# Antibody Fv designs against a bacterial DUF86 domain-containing protein

Target sequence: MRRDEAYLLDILLSARRALKHVEGLSWETFETDELMQDAVMRPLEIMGEAAGHISEDFREAHPNIPWHKIIGIRNQLIHEYFRINRKTVWDTIKNDLPNLIWMIEPLVPGE

Starting Fv, numbered sequentially along each chain: VH: EVQLVESGGGLVQPGRSLRLSCAASGFTFSKFQMHWVRQAPGKGLEWVSGIATDELLTGYADSVKGRFTISRDNAKNSLYLQMNSLRAEDTALYYCAKGISLSISSTESDDVWGQGTMVTVSS VL: DIQMTQSPSSVSASVGDRVTITCRATQGISSFLAWYQQKPGKAPKLLIYAASKLQSGVPSRFSGSGSGTDFTLTISSLQPEDFATYYCQQYFQRPNTFGGGTKVEIK

Modelled complex:
Amino acid sequence: MRRDEAYLLDILLSARRALKHVEGLSWETFETDELMQDAVMRPLEIMGEAAGHISEDFREAHPNIPWHKIIGIRNQLIHEYFRINRKTVWDTIKNDLPNLIWMIEPLVPGE
Amino acid sequence: EVQLVESGGGLVQPGRSLRLSCAASGFTFSKFQMHWVRQAPGKGLEWVSGIATDELLTGYADSVKGRFTISRDNAKNSLYLQMNSLRAEDTALYYCAKGISLSISSTESDDVWGQGTMVTVSS
Amino acid sequence: DIQMTQSPSSVSASVGDRVTITCRATQGISSFLAWYQQKPGKAPKLLIYAASKLQSGVPSRFSGSGSGTDFTLTISSLQPEDFATYYCQQYFQRPNTFGGGTKVEIK
Repeated sequence: MRRDEAYLLDILLSARRALKHVEGLSWETFETDELMQDAVMRPLEIMGEAAGHISEDFREAHPNIPWHKIIGIRNQLIHEYFRINRKTVWDTIKNDLPNLIWMIEPLVPGE
Repeated sequence: EVQLVESGGGLVQPGRSLRLSCAASGFTFSKFQMHWVRQAPGKGLEWVSGIATDELLTGYADSVKGRFTISRDNAKNSLYLQMNSLRAEDTALYYCAKGISLSISSTESDDVWGQGTMVTVSS
Repeated sequence: DIQMTQSPSSVSASVGDRVTITCRATQGISSFLAWYQQKPGKAPKLLIYAASKLQSGVPSRFSGSGSGTDFTLTISSLQPEDFATYYCQQYFQRPNTFGGGTKVEIK
């Protein structure tokens, strides 16, 4: 239980970091900015890894959080296909992470 | 004692601005999402705006988007709503509300609302 | 935006009656639904969160059910202090829209 809260906090902090890195960017700018592309990889990997450690009991109690999608983001980053999948990574950050942060914040201590 | 106290309401003409404040005490303000909810006289509740714990993520009702700005100062335990270009339909009692915590470790999970501050927009 | 349609808009009931209030979302909100009670001149009070979980200090005669788009608040045996207006709210996404309210009145 307290172990799950530590991983939820990791998910929250890493999601915030990824979203902050792209703050104010357009897709067109992100698409060609290899430094920024690299900057979001580590936070997203941490997020996915932390989500993978959440207990099954907790995940089953919170089916409204898209656990599979969050865990699976790591596969988009680790594989050779990242350059092909840049738009998918961008869309995940811009479209999914804000709602994830909103859903997770009530479940963890603030920091 | 856990409290939220709104202030800054009043009578204003259409097109003018007001800034609402909400002072929080008795809980760790920085740990919670905060919201503004309004209620026109004799009408239902309308969610107006919300803000995440770190000020970066905000949300607005369509009816106020572009005119209202939510902000917070975690060091002062204060929530704000800047209301520009006020319209008659903005007339309402404005509540400040604490988001609830669902954390197993939380000792501050209570639902908390202020008493509201009245905004009347009339010529 | 997700609109919440609440019905009925009012109900007249006697002490001891079972009261059922429904709330429908225009798109799926999973279980991200709350129910509030509001008495005249007072701020709203949270009753139910996560569609079915009872807030601390709320009597067990209140219950919530549903998921997805259709939700129900039930008061199993109405008490004098339960005459109030009830609101649902989705918090699946912003804006966190409320239903129009259901006024429960003494018959």

All structures and effects on binding here are computed rather than measured, and may be mistaken.

## CDR-H3 near the target's C-terminus

What does alanine in place of VH Ile100 do?

Prediction: The mutation is predicted to be severely damaging. Isoleucine only grazes target Pro106, yet with alanine the complex cannot be placed reliably. So slight a contact does not explain the loss, though isoleucine may support the shape of CDR-H3.

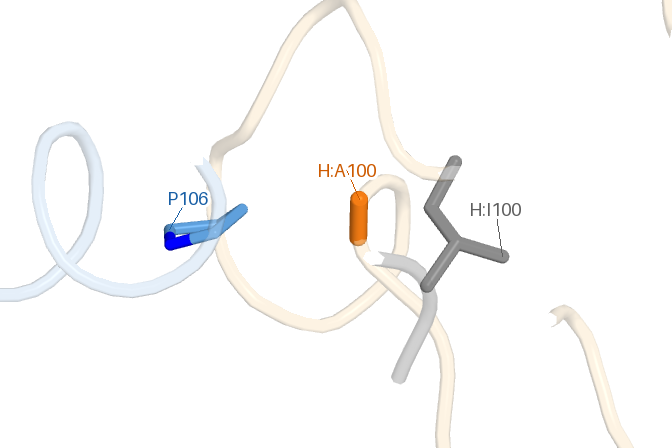
Alanine in place of VH Ile100, laid onto the earlier pose near Pro106, with the old side chain gray, the new orange and target residues blue. These views use one predicted model apiece and draw its polar contacts as dashes; some don't hold up in repeat predictions, and the text doesn't count them.

How does valine in place of VH Ser103 fare?

Prediction: Valine is predicted to be tolerated, with no gain to justify keeping it. Serine hydrogen-bonds to target Glu5 and pairs backbone to backbone with Pro106. Valine loses both bonds but still rests against target Val108 and Pro109, where its nonpolar surface may compensate.

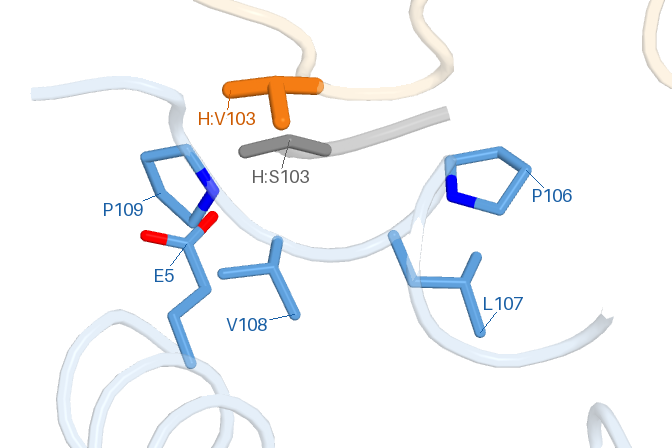
Valine in place of VH Ser103, with target Glu5, Pro106, Val108 and Pro109.

## CDR-H1 and CDR-H2 around target Trp102 and Glu105

What happens with arginine in place of VH Thr53?

Prediction: This is predicted to be strongly advantageous, and it becomes the working design. Threonine hydrogen-bonds to target Arg16 and Glu105. Arginine keeps the packing and its own backbone bond with Glu105, while reaching the target backbone at Glu105 and Val108 and forming a salt bridge with Glu111. These additions appear to outweigh bringing a positive charge near Arg16.

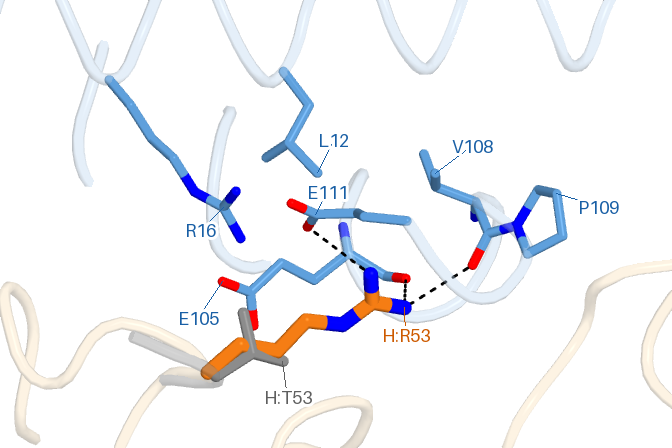
Arginine in place of VH Thr53, with target Arg16, Glu105, Val108 and Glu111.

What about glutamine in place of VH Ala52?

Prediction: Glutamine is predicted to be highly damaging, so alanine stays. Alanine's methyl group sits against target Trp102, whereas the glutamine design has no dependable binding pose. There is probably too little room for a longer side chain.

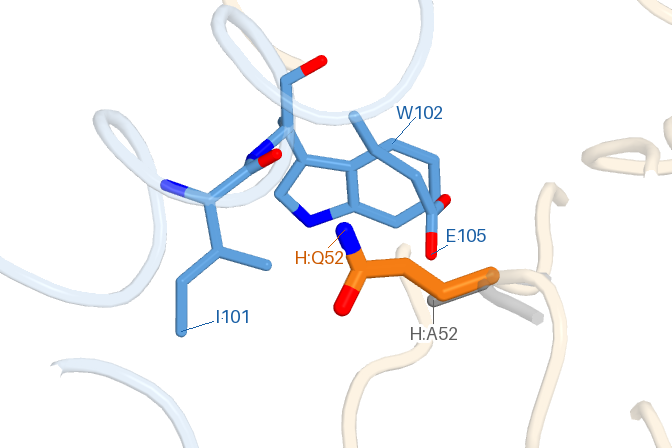
Glutamine in place of VH Ala52, with target Ile101, Trp102 and Glu105.

How does arginine in place of VH Gln33 compare?

Prediction: Binding is predicted to be about unchanged, so arginine is tolerated but not adopted. Both residues lie against target Trp102 and Glu105 and hydrogen-bond to the Trp102 backbone. Arginine turns the hydrogen bond with Glu105 into a salt bridge and adds contact with Pro106, but VH His35 loses touch with Trp102, perhaps cancelling the benefit.

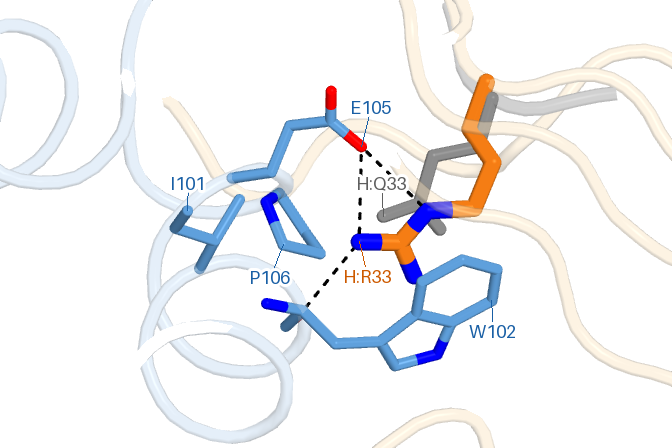
Arginine in place of VH Gln33, with target Trp102, Glu105 and Pro106.

## CDR-L1 beside the target's His62 loop

What follows from tryptophan in place of VL Phe32?

Prediction: The larger ring is predicted to be damaging. Phenylalanine touches target His62, Met103 and Leu107, while tryptophan keeps only the latter two. VL Asn96 also loses its hydrogen bond to target Trp102, suggesting that the added bulk shifts the fit of VL.

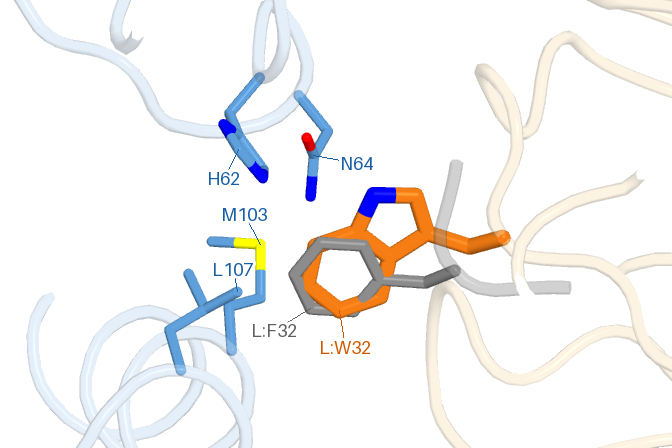
Tryptophan in place of VL Phe32, with target His62, Met103 and Leu107.

And tyrosine in place of VL Gly28?

Prediction: Tyrosine is predicted to be damaging. Glycine just brushes target Asn64, whereas tyrosine lies against Pro63, and VH Ser105 gains contact with target Pro109. The contacts do not account for the decline; the loop may need glycine's backbone freedom.

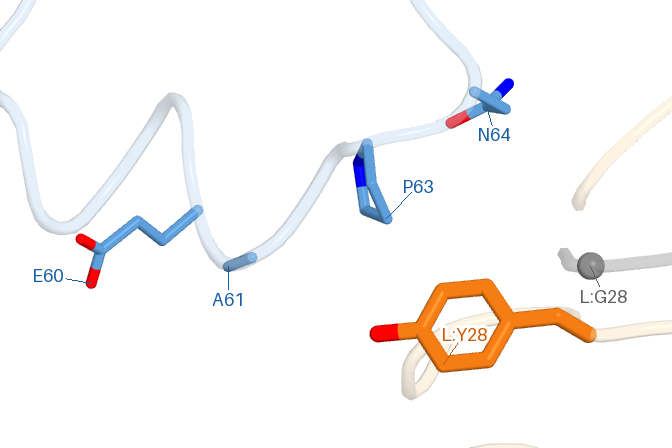
Tyrosine in place of VL Gly28, with target Pro63 and Asn64.

## VH loops and the target's helices

What is the effect of histidine in place of VH Ser105?

Prediction: A damaging effect is predicted. Serine bonds to target Glu5 through both its backbone and its hydroxyl, and histidine trades these bonds for contact with Arg2. The backbone bond from VH Ile104 to Glu5 also disappears, as does the salt bridge from VH Arg53 to target Glu111. The ring seems to unsettle a polar network that suits serine.

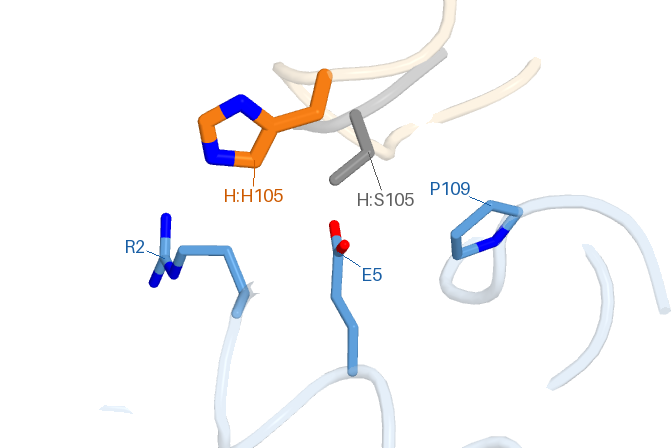
Histidine in place of VH Ser105, with target Arg2 and Glu5.

How does phenylalanine in place of VH Leu57 turn out?

Prediction: It is predicted to be very damaging. Leucine nestles among target Leu19, Pro98 and Ile101, but phenylalanine yields no trustworthy pose. Both are hydrophobic, so the likely problem is the size and flat shape of the ring.

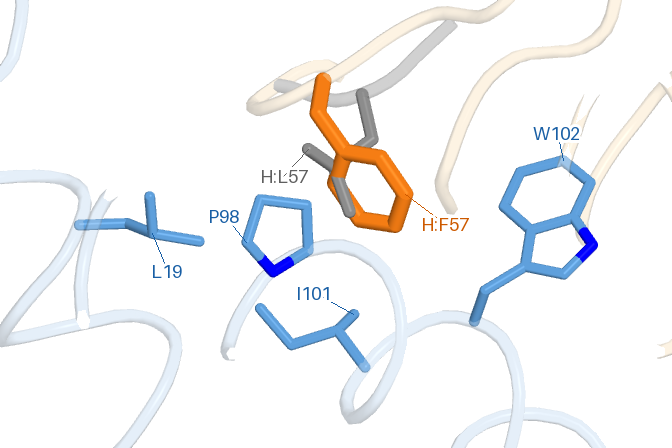
Phenylalanine in place of VH Leu57, with target Leu19, Pro98 and Ile101.

What does isoleucine in place of VH Ser103 bring?

Prediction: The mutation is predicted to be severely damaging. Isoleucine meets target Leu107, Val108 and Pro109 but gives up serine's bonds to Glu5 and Pro106. Valine loses those too and is tolerated, so the difference may be isoleucine's extra bulk, which comes with loss of the VH Ile104 backbone bond to Glu5. The comparison is imperfect, because the valine design lacks VH Arg53.

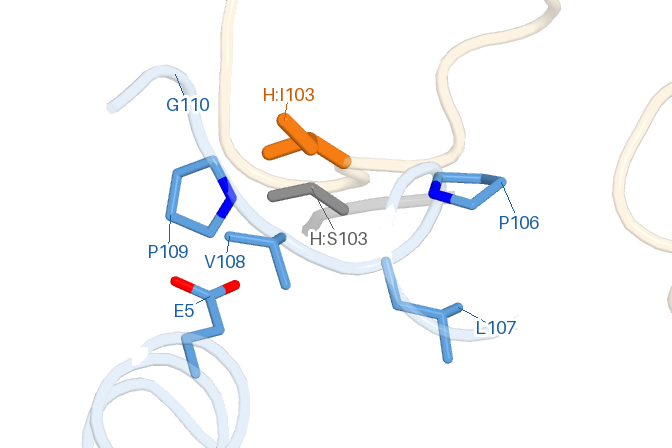
Isoleucine in place of VH Ser103, with target Glu5 and Pro106 through Gly110.

## Loops along the interface rim

How is glutamine in place of VL Ile29 received?

Prediction: Glutamine is predicted to be tolerated, and the working design stays as it is. Either side chain scarcely reaches target Asn64, so this position seems to contribute little directly.

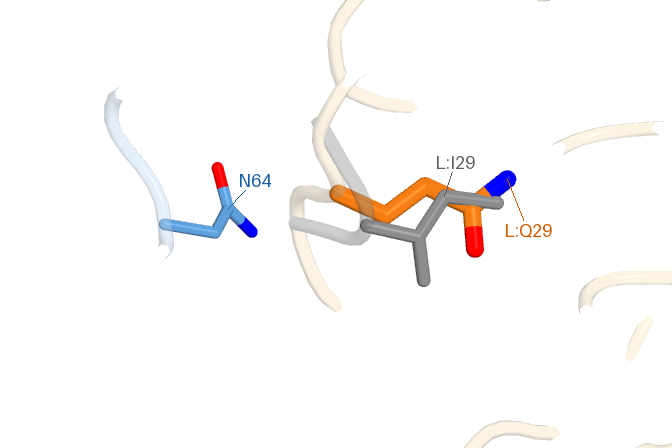
Glutamine in place of VL Ile29, with target Asn64.

What comes of alanine in place of VH Ser105?

Prediction: Alanine is predicted to be damaging. Both of serine's hydrogen bonds to target Glu5 vanish, leaving faint contact with Arg2 and Glu5. Since a smaller and a larger replacement both fare worse, the bonding to Glu5 probably matters more than size alone.

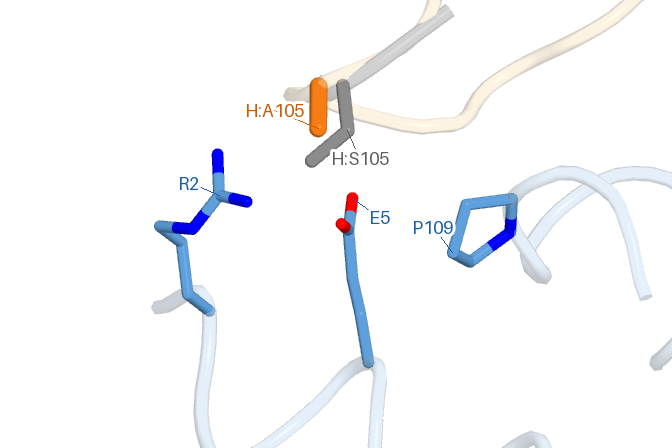
Alanine in place of VH Ser105, with target Arg2 and Glu5.

What changes with asparagine in place of VH Lys31?

Prediction: Asparagine is predicted to be advantageous and joins VH Arg53 in the working design. Lysine simply rests against target Gly110. Asparagine keeps that contact and adds a hydrogen bond to the Glu111 backbone, although VL Phe32 slips away from target His62. A short amide may be well placed to hold the target's tail.

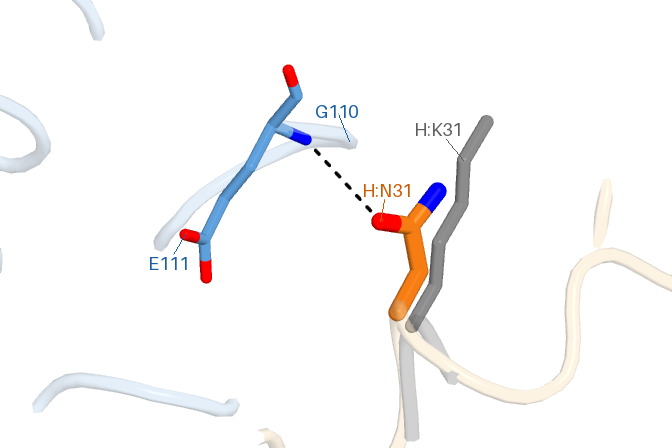
Asparagine in place of VH Lys31, with target Gly110 and Glu111.

## CDR-H2 facing target Leu19 and Trp102

What does isoleucine in place of VH Leu56 do?

Prediction: The swap is predicted to be tolerated, and leucine is retained. Leucine lies against target Leu19 and Lys20, while isoleucine makes no consistent contact. VH Leu57 shifts from target Leu19 to Trp102, VH Ser105 meets target Pro109, and VL Ser30 bonds to the backbone of target Ala61. These adjustments may offset the loss.

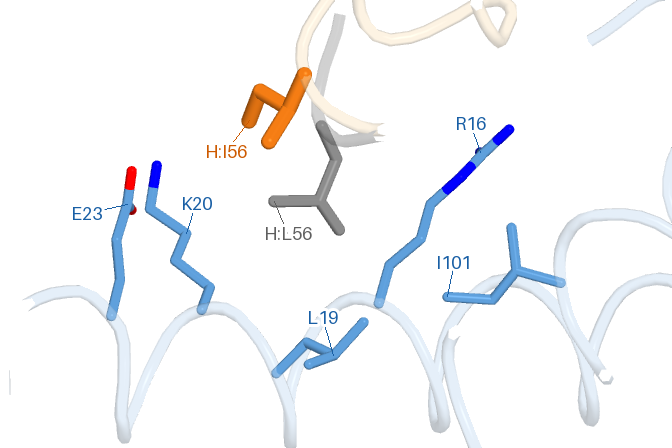
Isoleucine in place of VH Leu56, with target Leu19 and Lys20.

How does glycine in place of VH Ala52 perform?

Prediction: Little change is predicted, making glycine tolerated but not carried forward. Alanine's packing against target Trp102 dwindles to light contact with Trp102 and Glu105. VH Asn31 loses its bond to target Glu111, while VH Gln33 gains contact with target Pro106 and VH Leu57 with Trp102. Neighbors seem able to adjust to the missing methyl group.

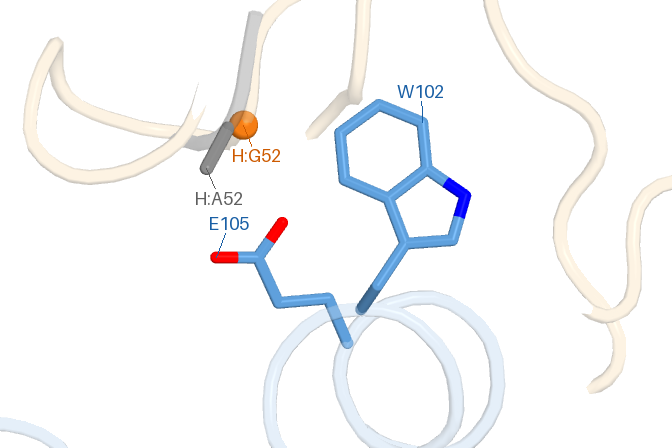
Glycine in place of VH Ala52, with target Trp102 and Glu105.

What about histidine in place of VH Ala52?

Prediction: Histidine is predicted to be highly damaging. Where alanine fits against target Trp102, the ring leaves the complex without a credible pose. Together with the glutamine and glycine designs, this points to a tight limit on size.

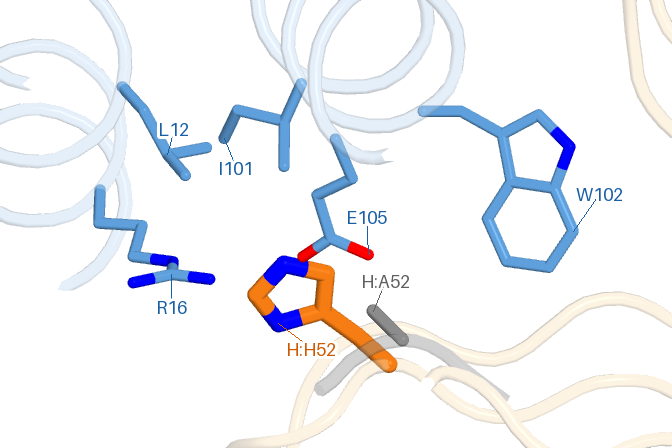
Histidine in place of VH Ala52, laid onto the earlier pose with target Ile101, Trp102 and Glu105.

## What the target wants from a binder

The best design carries arginine in place of VH Thr53 and asparagine in place of VH Lys31, and is predicted to bind far better than the starting Fv.

Its sequence: VH: EVQLVESGGGLVQPGRSLRLSCAASGFTFSNFQMHWVRQAPGKGLEWVSGIARDELLTGYADSVKGRFTISRDNAKNSLYLQMNSLRAEDTALYYCAKGISLSISSTESDDVWGQGTMVTVSS VL: DIQMTQSPSSVSASVGDRVTITCRATQGISSFLAWYQQKPGKAPKLLIYAASKLQSGVPSRFSGSGSGTDFTLTISSLQPEDFATYYCQQYFQRPNTFGGGTKVEIK

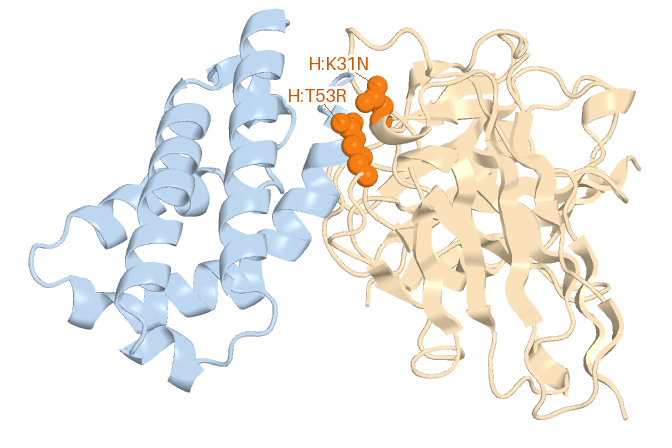
The whole final complex, with the target pale blue, the binder pale orange and the mutated side chains as orange spheres.

The predictions favor polar side chains that engage the target's C-terminal tail: a long, positive arginine at VH 53 and an amide at VH 31. At target Glu5, they favor serine at VH 105, accompanied by bonds from VH Ser103 and the VH Ile104 backbone.

Target Trp102 is a hub, surrounded by VH Gln33, His35 and Ala52 and by VL Arg94 and Asn96. Here the predictions call for alanine or glycine at VH 52, and a hydrogen-bond donor such as glutamine or arginine fits at VH 33. On the nearby hydrophobic patches, they prefer leucine at VH 57 and phenylalanine at VL 32.

The main thing to avoid appears to be excess bulk: glutamine or histidine at VH 52, phenylalanine at VH 57, isoleucine at VH 103 and tryptophan at VL 32. The predictions also favor keeping VH Ile100 and VL Gly28, even though both make little contact with the target.